Design review of a minibinder against DTX3L

The starting design was a 68-residue, three-helix minibinder that lay with its second helix across a basic surface of the target, a portion of the E3 ubiquitin-protein ligase DTX3L from Perciformes. All structures and binding effects described here were computed, not measured.

Target sequence: MDDYQHPLFFEAKRLTDKEKGKIRRYFQKKRDSGGGECSAVEPAEGDAYKISFVAKEDQERVLQKKFHNISLPSGDVRLTLNRAVAPQTPEAVAPQTPETPETPETPEQPSCSHSQVNIYIL

Starting design: SLDLDRMSDREIEREIRRLIDRFRRKYRRDEEAAEAERDYIWRVLRRFAKRNPRSARRLREEFEDLLD

Along helix 2, binder Glu31, Glu32, Glu35 and Asp39 formed salt bridges with target Lys29, Lys18, Arg25 and Arg24, respectively. Binder Arg38 hydrogen-bonded to target Gln28, Trp42 rested on target Gln28, Gly36 and Glu37, and Arg46 paired with target Asp3 and Glu37. On helix 3, binder Glu64 sat near the like-charged target Asp58, while the terminal Asp68 reached target Lys30 and Arg31.

Asp68Pro left the design a weaker predicted binder. The aspartate had hydrogen-bonded to the backbone of target Lys30 and Arg31, whereas proline only grazed target Lys29, Arg31 and Asp32. A proline side chain cannot form hydrogen bonds, which probably loosened the tail.

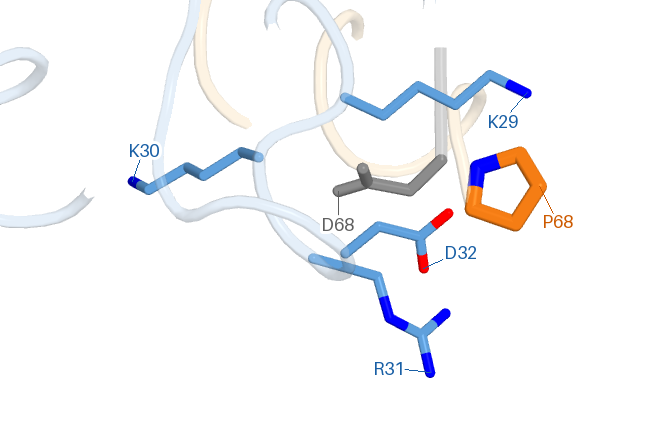
Asp68Pro, with the old side chain in gray, the new one in orange, and target Lys29, Lys30, Arg31 and Asp32 in blue. Here and below, any dashes link polar atoms that lie close in one sampled model; the text goes by what most predictions agree on, which may be fewer bonds.

The Arg38Met variant was predicted to bind more tightly than the starting design and became the working design. Methionine gave up the hydrogen bond to target Gln28 but still lay against that residue, and binder Glu64 gained a salt bridge with target Lys30. Removing a positive charge beside so basic a surface, while keeping a flexible side chain, may have supplied the benefit.

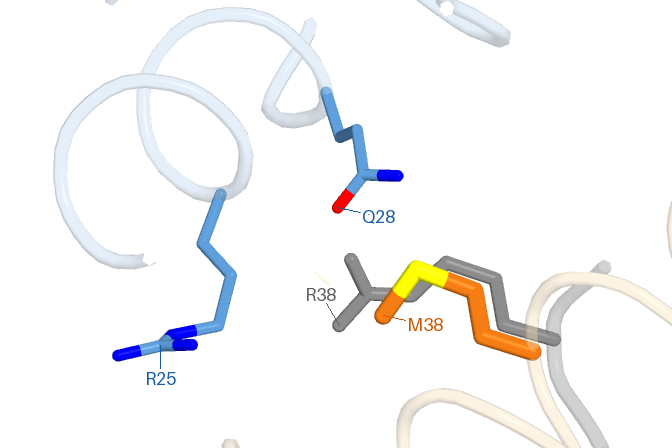
Arg38Met beside target Arg25 and Gln28.

When Glu31Asp was introduced, the modelled complex was much weaker. Aspartate, shorter by a methylene, apparently could not reach target Lys29, and that salt bridge disappeared. Binder Tyr27 and Asp30 picked up target Arg25, but Trp42 came away from target Gln28 and Gly36, and Glu64 lost its bridge to target Lys30. These wider losses may have mattered more than the local one.

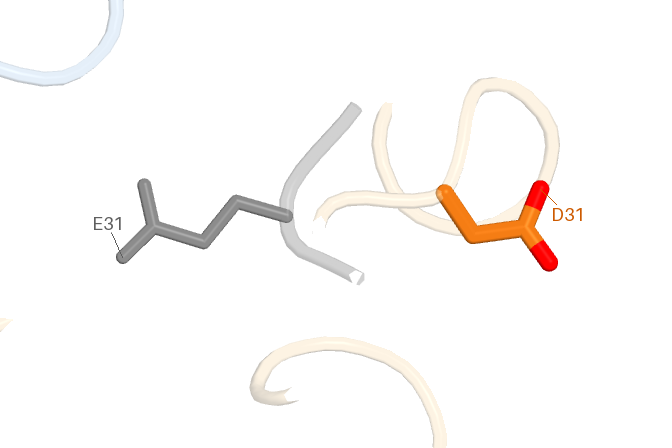
Glu31Asp, with the old binder laid onto the new pose and no target residue near enough to draw.

Introducing Glu64Asp into helix 3 decreased the predicted affinity. Aspartate still touched target Lys30 but no longer formed a salt bridge, suggesting that glutamate's extra length was needed to bring the charges together.

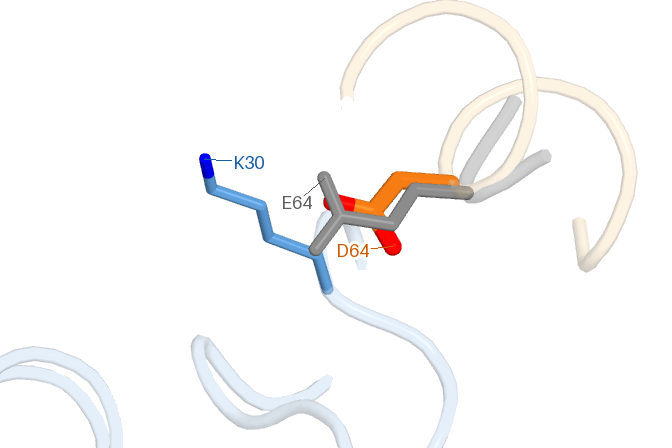
Glu64Asp beside target Lys30.

In the Leu67Lys variant, computed binding was far weaker than in the working design. The leucine, in the binder's tail, had brushed target Gln28 and Lys29; lysine found no lasting partner, and the binder shifted. Binder Glu31 switched from target Lys29 to Lys22, and Glu35 lost its bridge to target Arg25. A positive charge was plausibly unwelcome so near target Lys29.

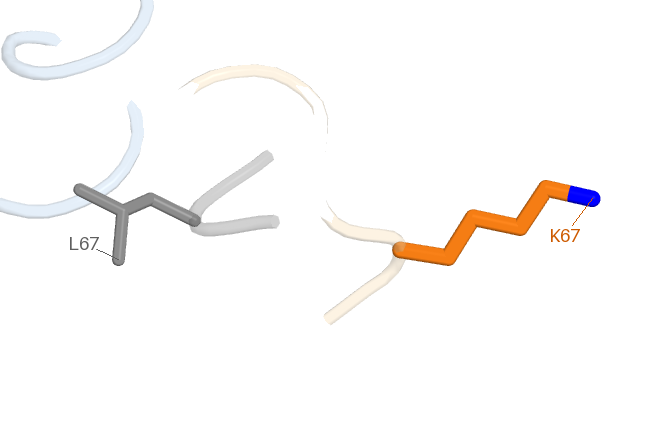
Leu67Lys, with the old binder laid onto the new pose.

Met38Phe made the design a much weaker predicted binder. Methionine had fitted against target Gln28, but with phenylalanine the binder could not be placed reliably. A rigid ring may have been too bulky there, though no dependable contacts were available to confirm it.

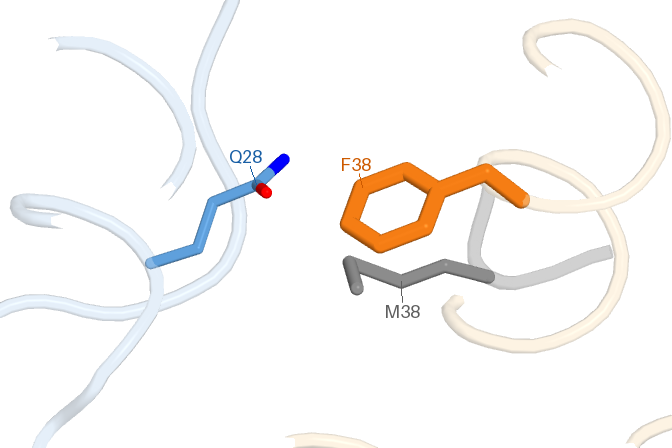
Met38Phe beside target Gln28.

The Arg28Gln variant was expected to bind about as tightly as the working design and was not kept. Neither side chain at this helix 1 position held a contact with the target, consistent with the neutral result.

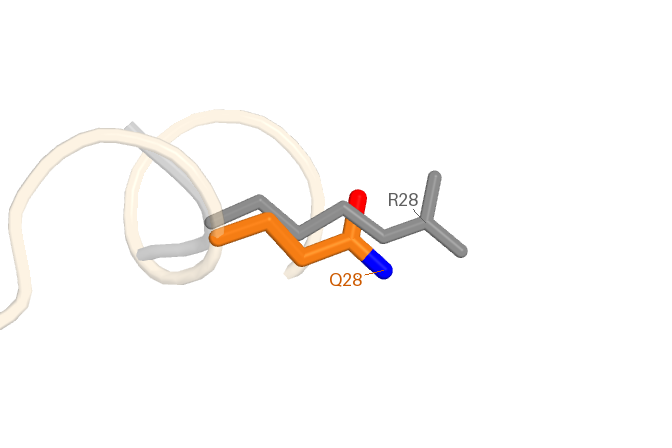
Arg28Gln, with no target residue near enough to draw.

With Arg60Trp in helix 3, the predicted complex was far weaker. The arginine had made no persistent target contact, yet the variant had no trustworthy binding position. The contacts did not explain this loss.

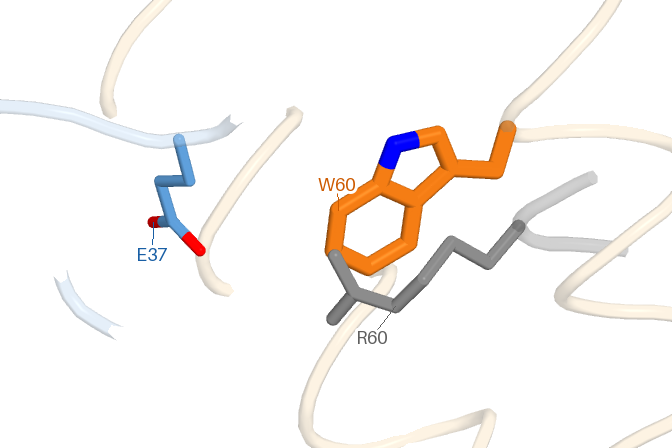
Arg60Trp near target Glu37.

Introducing Leu67Gln lowered the computed affinity. Like lysine, glutamine lost leucine's light touch on target Gln28 and Lys29, and the binder moved. Binder Glu31 again traded target Lys29 for Lys22, Glu35 and Glu64 lost their salt bridges, and Glu32 approached the like-charged target Asp17. Since a neutral replacement also hurt, leucine's hydrophobic character probably mattered in itself.

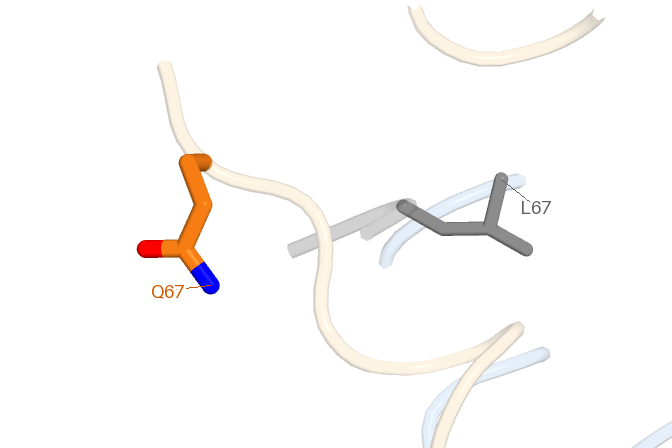
Leu67Gln, with the old binder superimposed on the new pose.

In the Arg46Asn variant, predicted binding was much weaker than in the working design. Arginine had bridged target Asp3 and Glu37, and without it the binder's placement became uncertain. Short, neutral asparagine presumably had neither the reach nor the charge to hold this acidic patch.

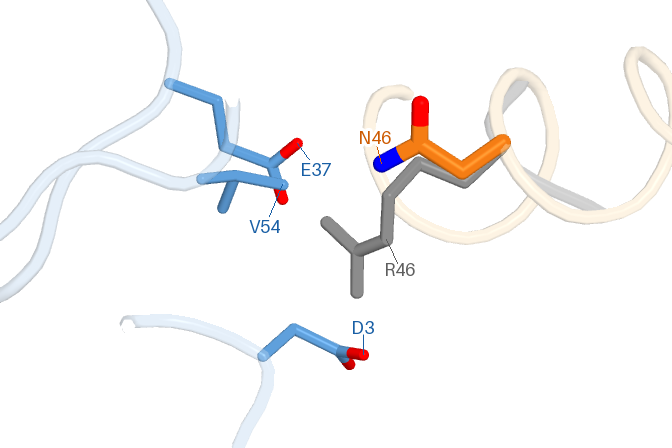
Arg46Asn, laid onto the earlier design's pose, with target Asp3, Glu37 and Val54.

Glu32Asp produced a weaker binder in the model. The shortened side chain left target Lys18 and paired with target Arg25, while binder Glu35 lost its own bridge to that arginine. The new interaction thus seemed to displace an existing one instead of adding to the interface.

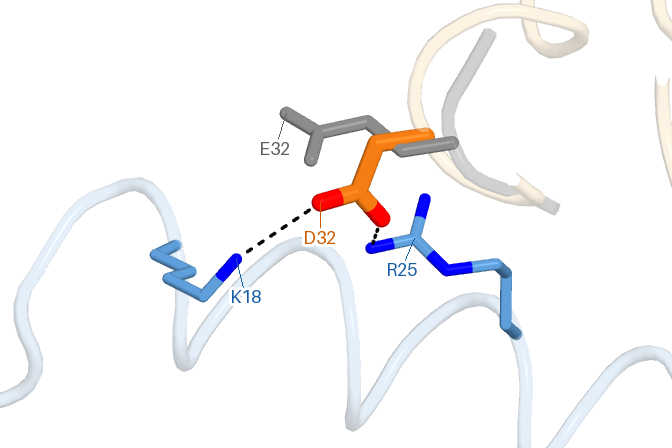
Glu32Asp with target Lys18 and Arg25.

The Phe23Tyr variant was predicted to bind more tightly than the working design, and the mutation was carried forward with Arg38Met. Phenylalanine on helix 1 had made no stable target contact, and tyrosine only skimmed target Arg25, but the binder settled differently. Binder Tyr27 now lay against target Arg25, Met38 reached target Arg24, and Arg60 hydrogen-bonded to the backbone of target Gly35. Binder Glu31, Glu35 and Glu64 lost their bridges to target Lys29, Arg25 and Lys30, respectively. The added hydroxyl probably helped more through this repositioning than through any contact of its own.

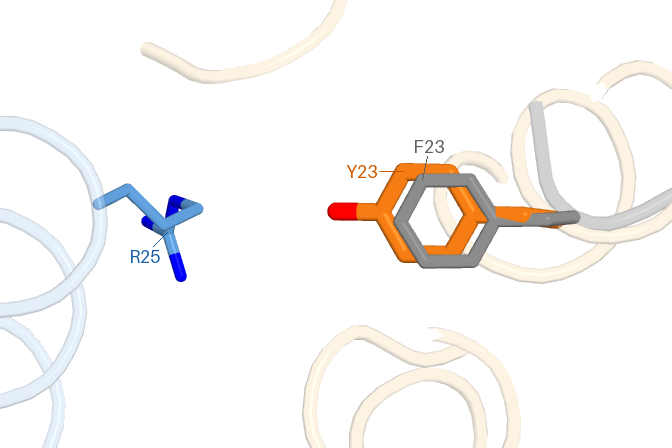
Phe23Tyr near target Arg25, with the old binder laid onto the new pose.

When Asp68Pro was introduced into this new working design, the modelled complex was far weaker. Here the aspartate had only fleeting contact with target Lys22, Arg25 and Lys29. Proline settled on target Arg25 and binder Asp65 paired with target Arg31, but Leu67 lost its hold on target Arg25, and Arg60 its hydrogen bond to target Gly35. The rigid residue may have redirected the tail at the expense of its neighbor.

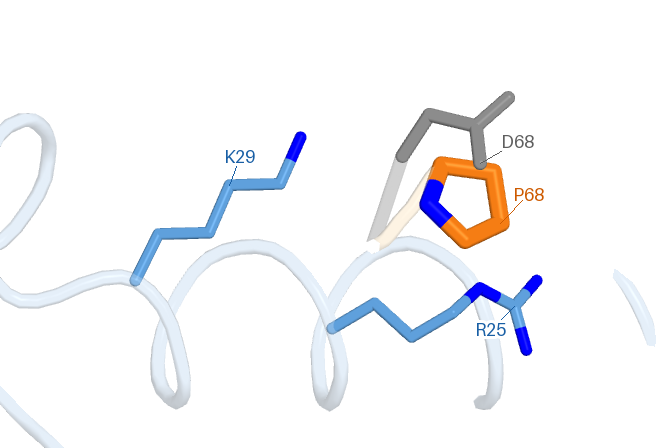
Asp68Pro with target Arg25 and Lys29.

Introducing Glu31Val left the predicted affinity essentially unchanged, and glutamate was retained. By then it merely grazed target Lys18 and Arg25, and valine likewise grazed the arginine. This position had been sensitive while it bridged to target Lys29, but in the new pose it apparently had little to lose.

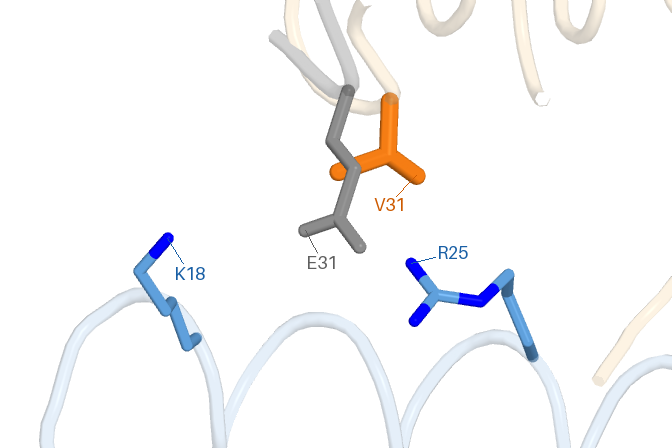
Glu31Val with target Lys18 and Arg25.

In the Tyr27Phe variant, computed binding was stronger than in the working design, and the mutation was kept. Removing the hydroxyl on helix 1 cost a hydrogen bond to target Arg25, but the ring stayed against that arginine, and binder Trp42 gained a hydrogen bond to target Gln28. Aromatic faces associate well with arginine, so the ring was probably the useful part, and losing the hydroxyl may have allowed a small adjustment around Trp42.

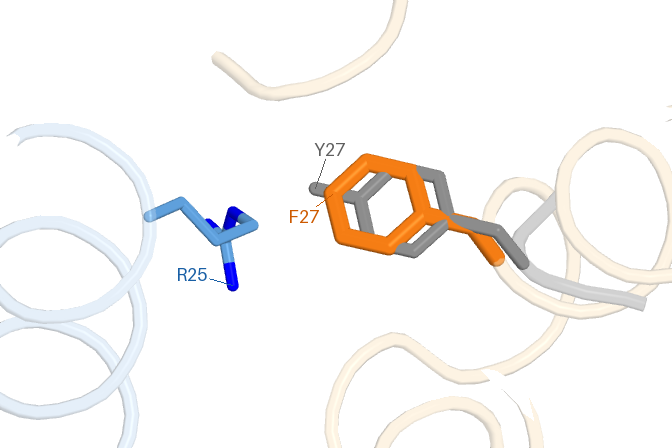
Tyr27Phe beside target Arg25.

Leu67Glu left the design a far weaker predicted binder. In this pose, leucine lay against target Arg25 and Lys29 and made a backbone hydrogen bond with the latter. Glutamate scarcely reached that lysine, and binder Trp42 lost its hydrogen bond to target Gln28. Despite their positive charges, these target residues seemed to favor a hydrophobic partner here, perhaps along their aliphatic stems.

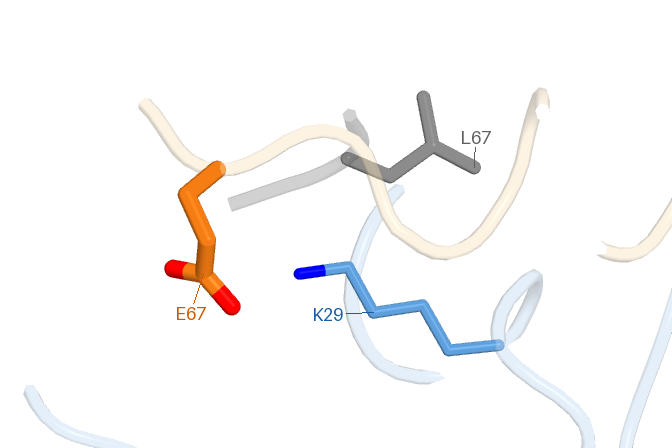
Leu67Glu near target Lys29, with the old binder laid onto the new pose.

The Asp68Glu variant was expected to bind about as tightly as the working design and was not adopted. Aspartate had lightly touched target Lys22 and Arg25. Glutamate made a backbone hydrogen bond with that arginine, but binder Leu67 stopped resting on it, so gain and loss may have cancelled.

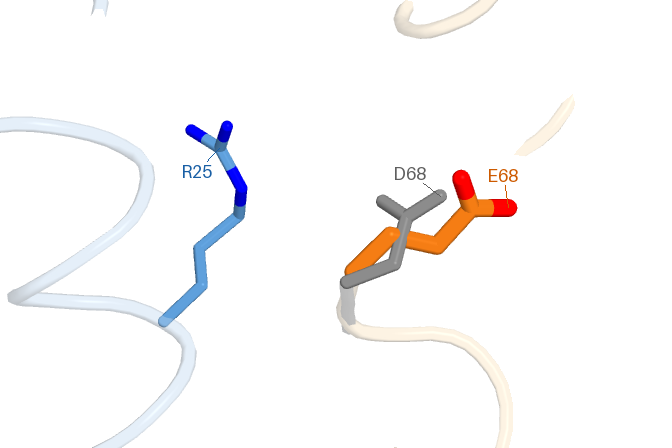
Asp68Glu beside target Arg25.

The best design overall was Phe23Tyr/Tyr27Phe/Arg38Met, which had a confidently modelled interface and was predicted to bind far better than the starting design.

Final design: SLDLDRMSDREIEREIRRLIDRYRRKFRRDEEAAEAEMDYIWRVLRRFAKRNPRSARRLREEFEDLLD

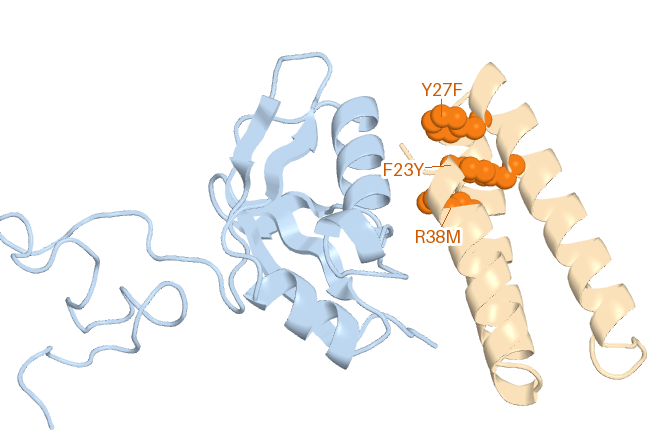
The final complex, with the target in pale blue, the binder in pale orange, and the Phe23Tyr/Tyr27Phe/Arg38Met side chains as orange spheres.

The predictions favored a binder that covered target Arg24, Arg25, Gln28 and Lys29 with hydrophobic side chains: phenylalanine at binder position 27, flexible methionine at 38, tryptophan at 42 and leucine at 67, with tyrosine at 23 apparently setting the pose. Around these, they favored complementary charges, with binder Arg46 spanning target Asp3 and Glu37, Glu35 and Asp39 holding target Arg24, and Asp65 meeting target Arg31. Long polar side chains on helix 3, Arg60 and Glu64, reached the target backbone at Gly35 and Lys30. Binder positions 35, 39, 42 and 65 were never varied, so their roles rested on modelled contacts alone.

Glutamine at binder position 28 was tolerated, as were valine at 31 and glutamate at 68 in the later pose, although Glu31 paired with target Arg25 in the final complex. The predictions disfavored shortening the glutamates at 31, 32 and 64, at least in the earlier pose. They also ran against phenylalanine at 38, asparagine at 46, tryptophan at 60, polar or charged residues at 67, and proline at the binder's C-terminus.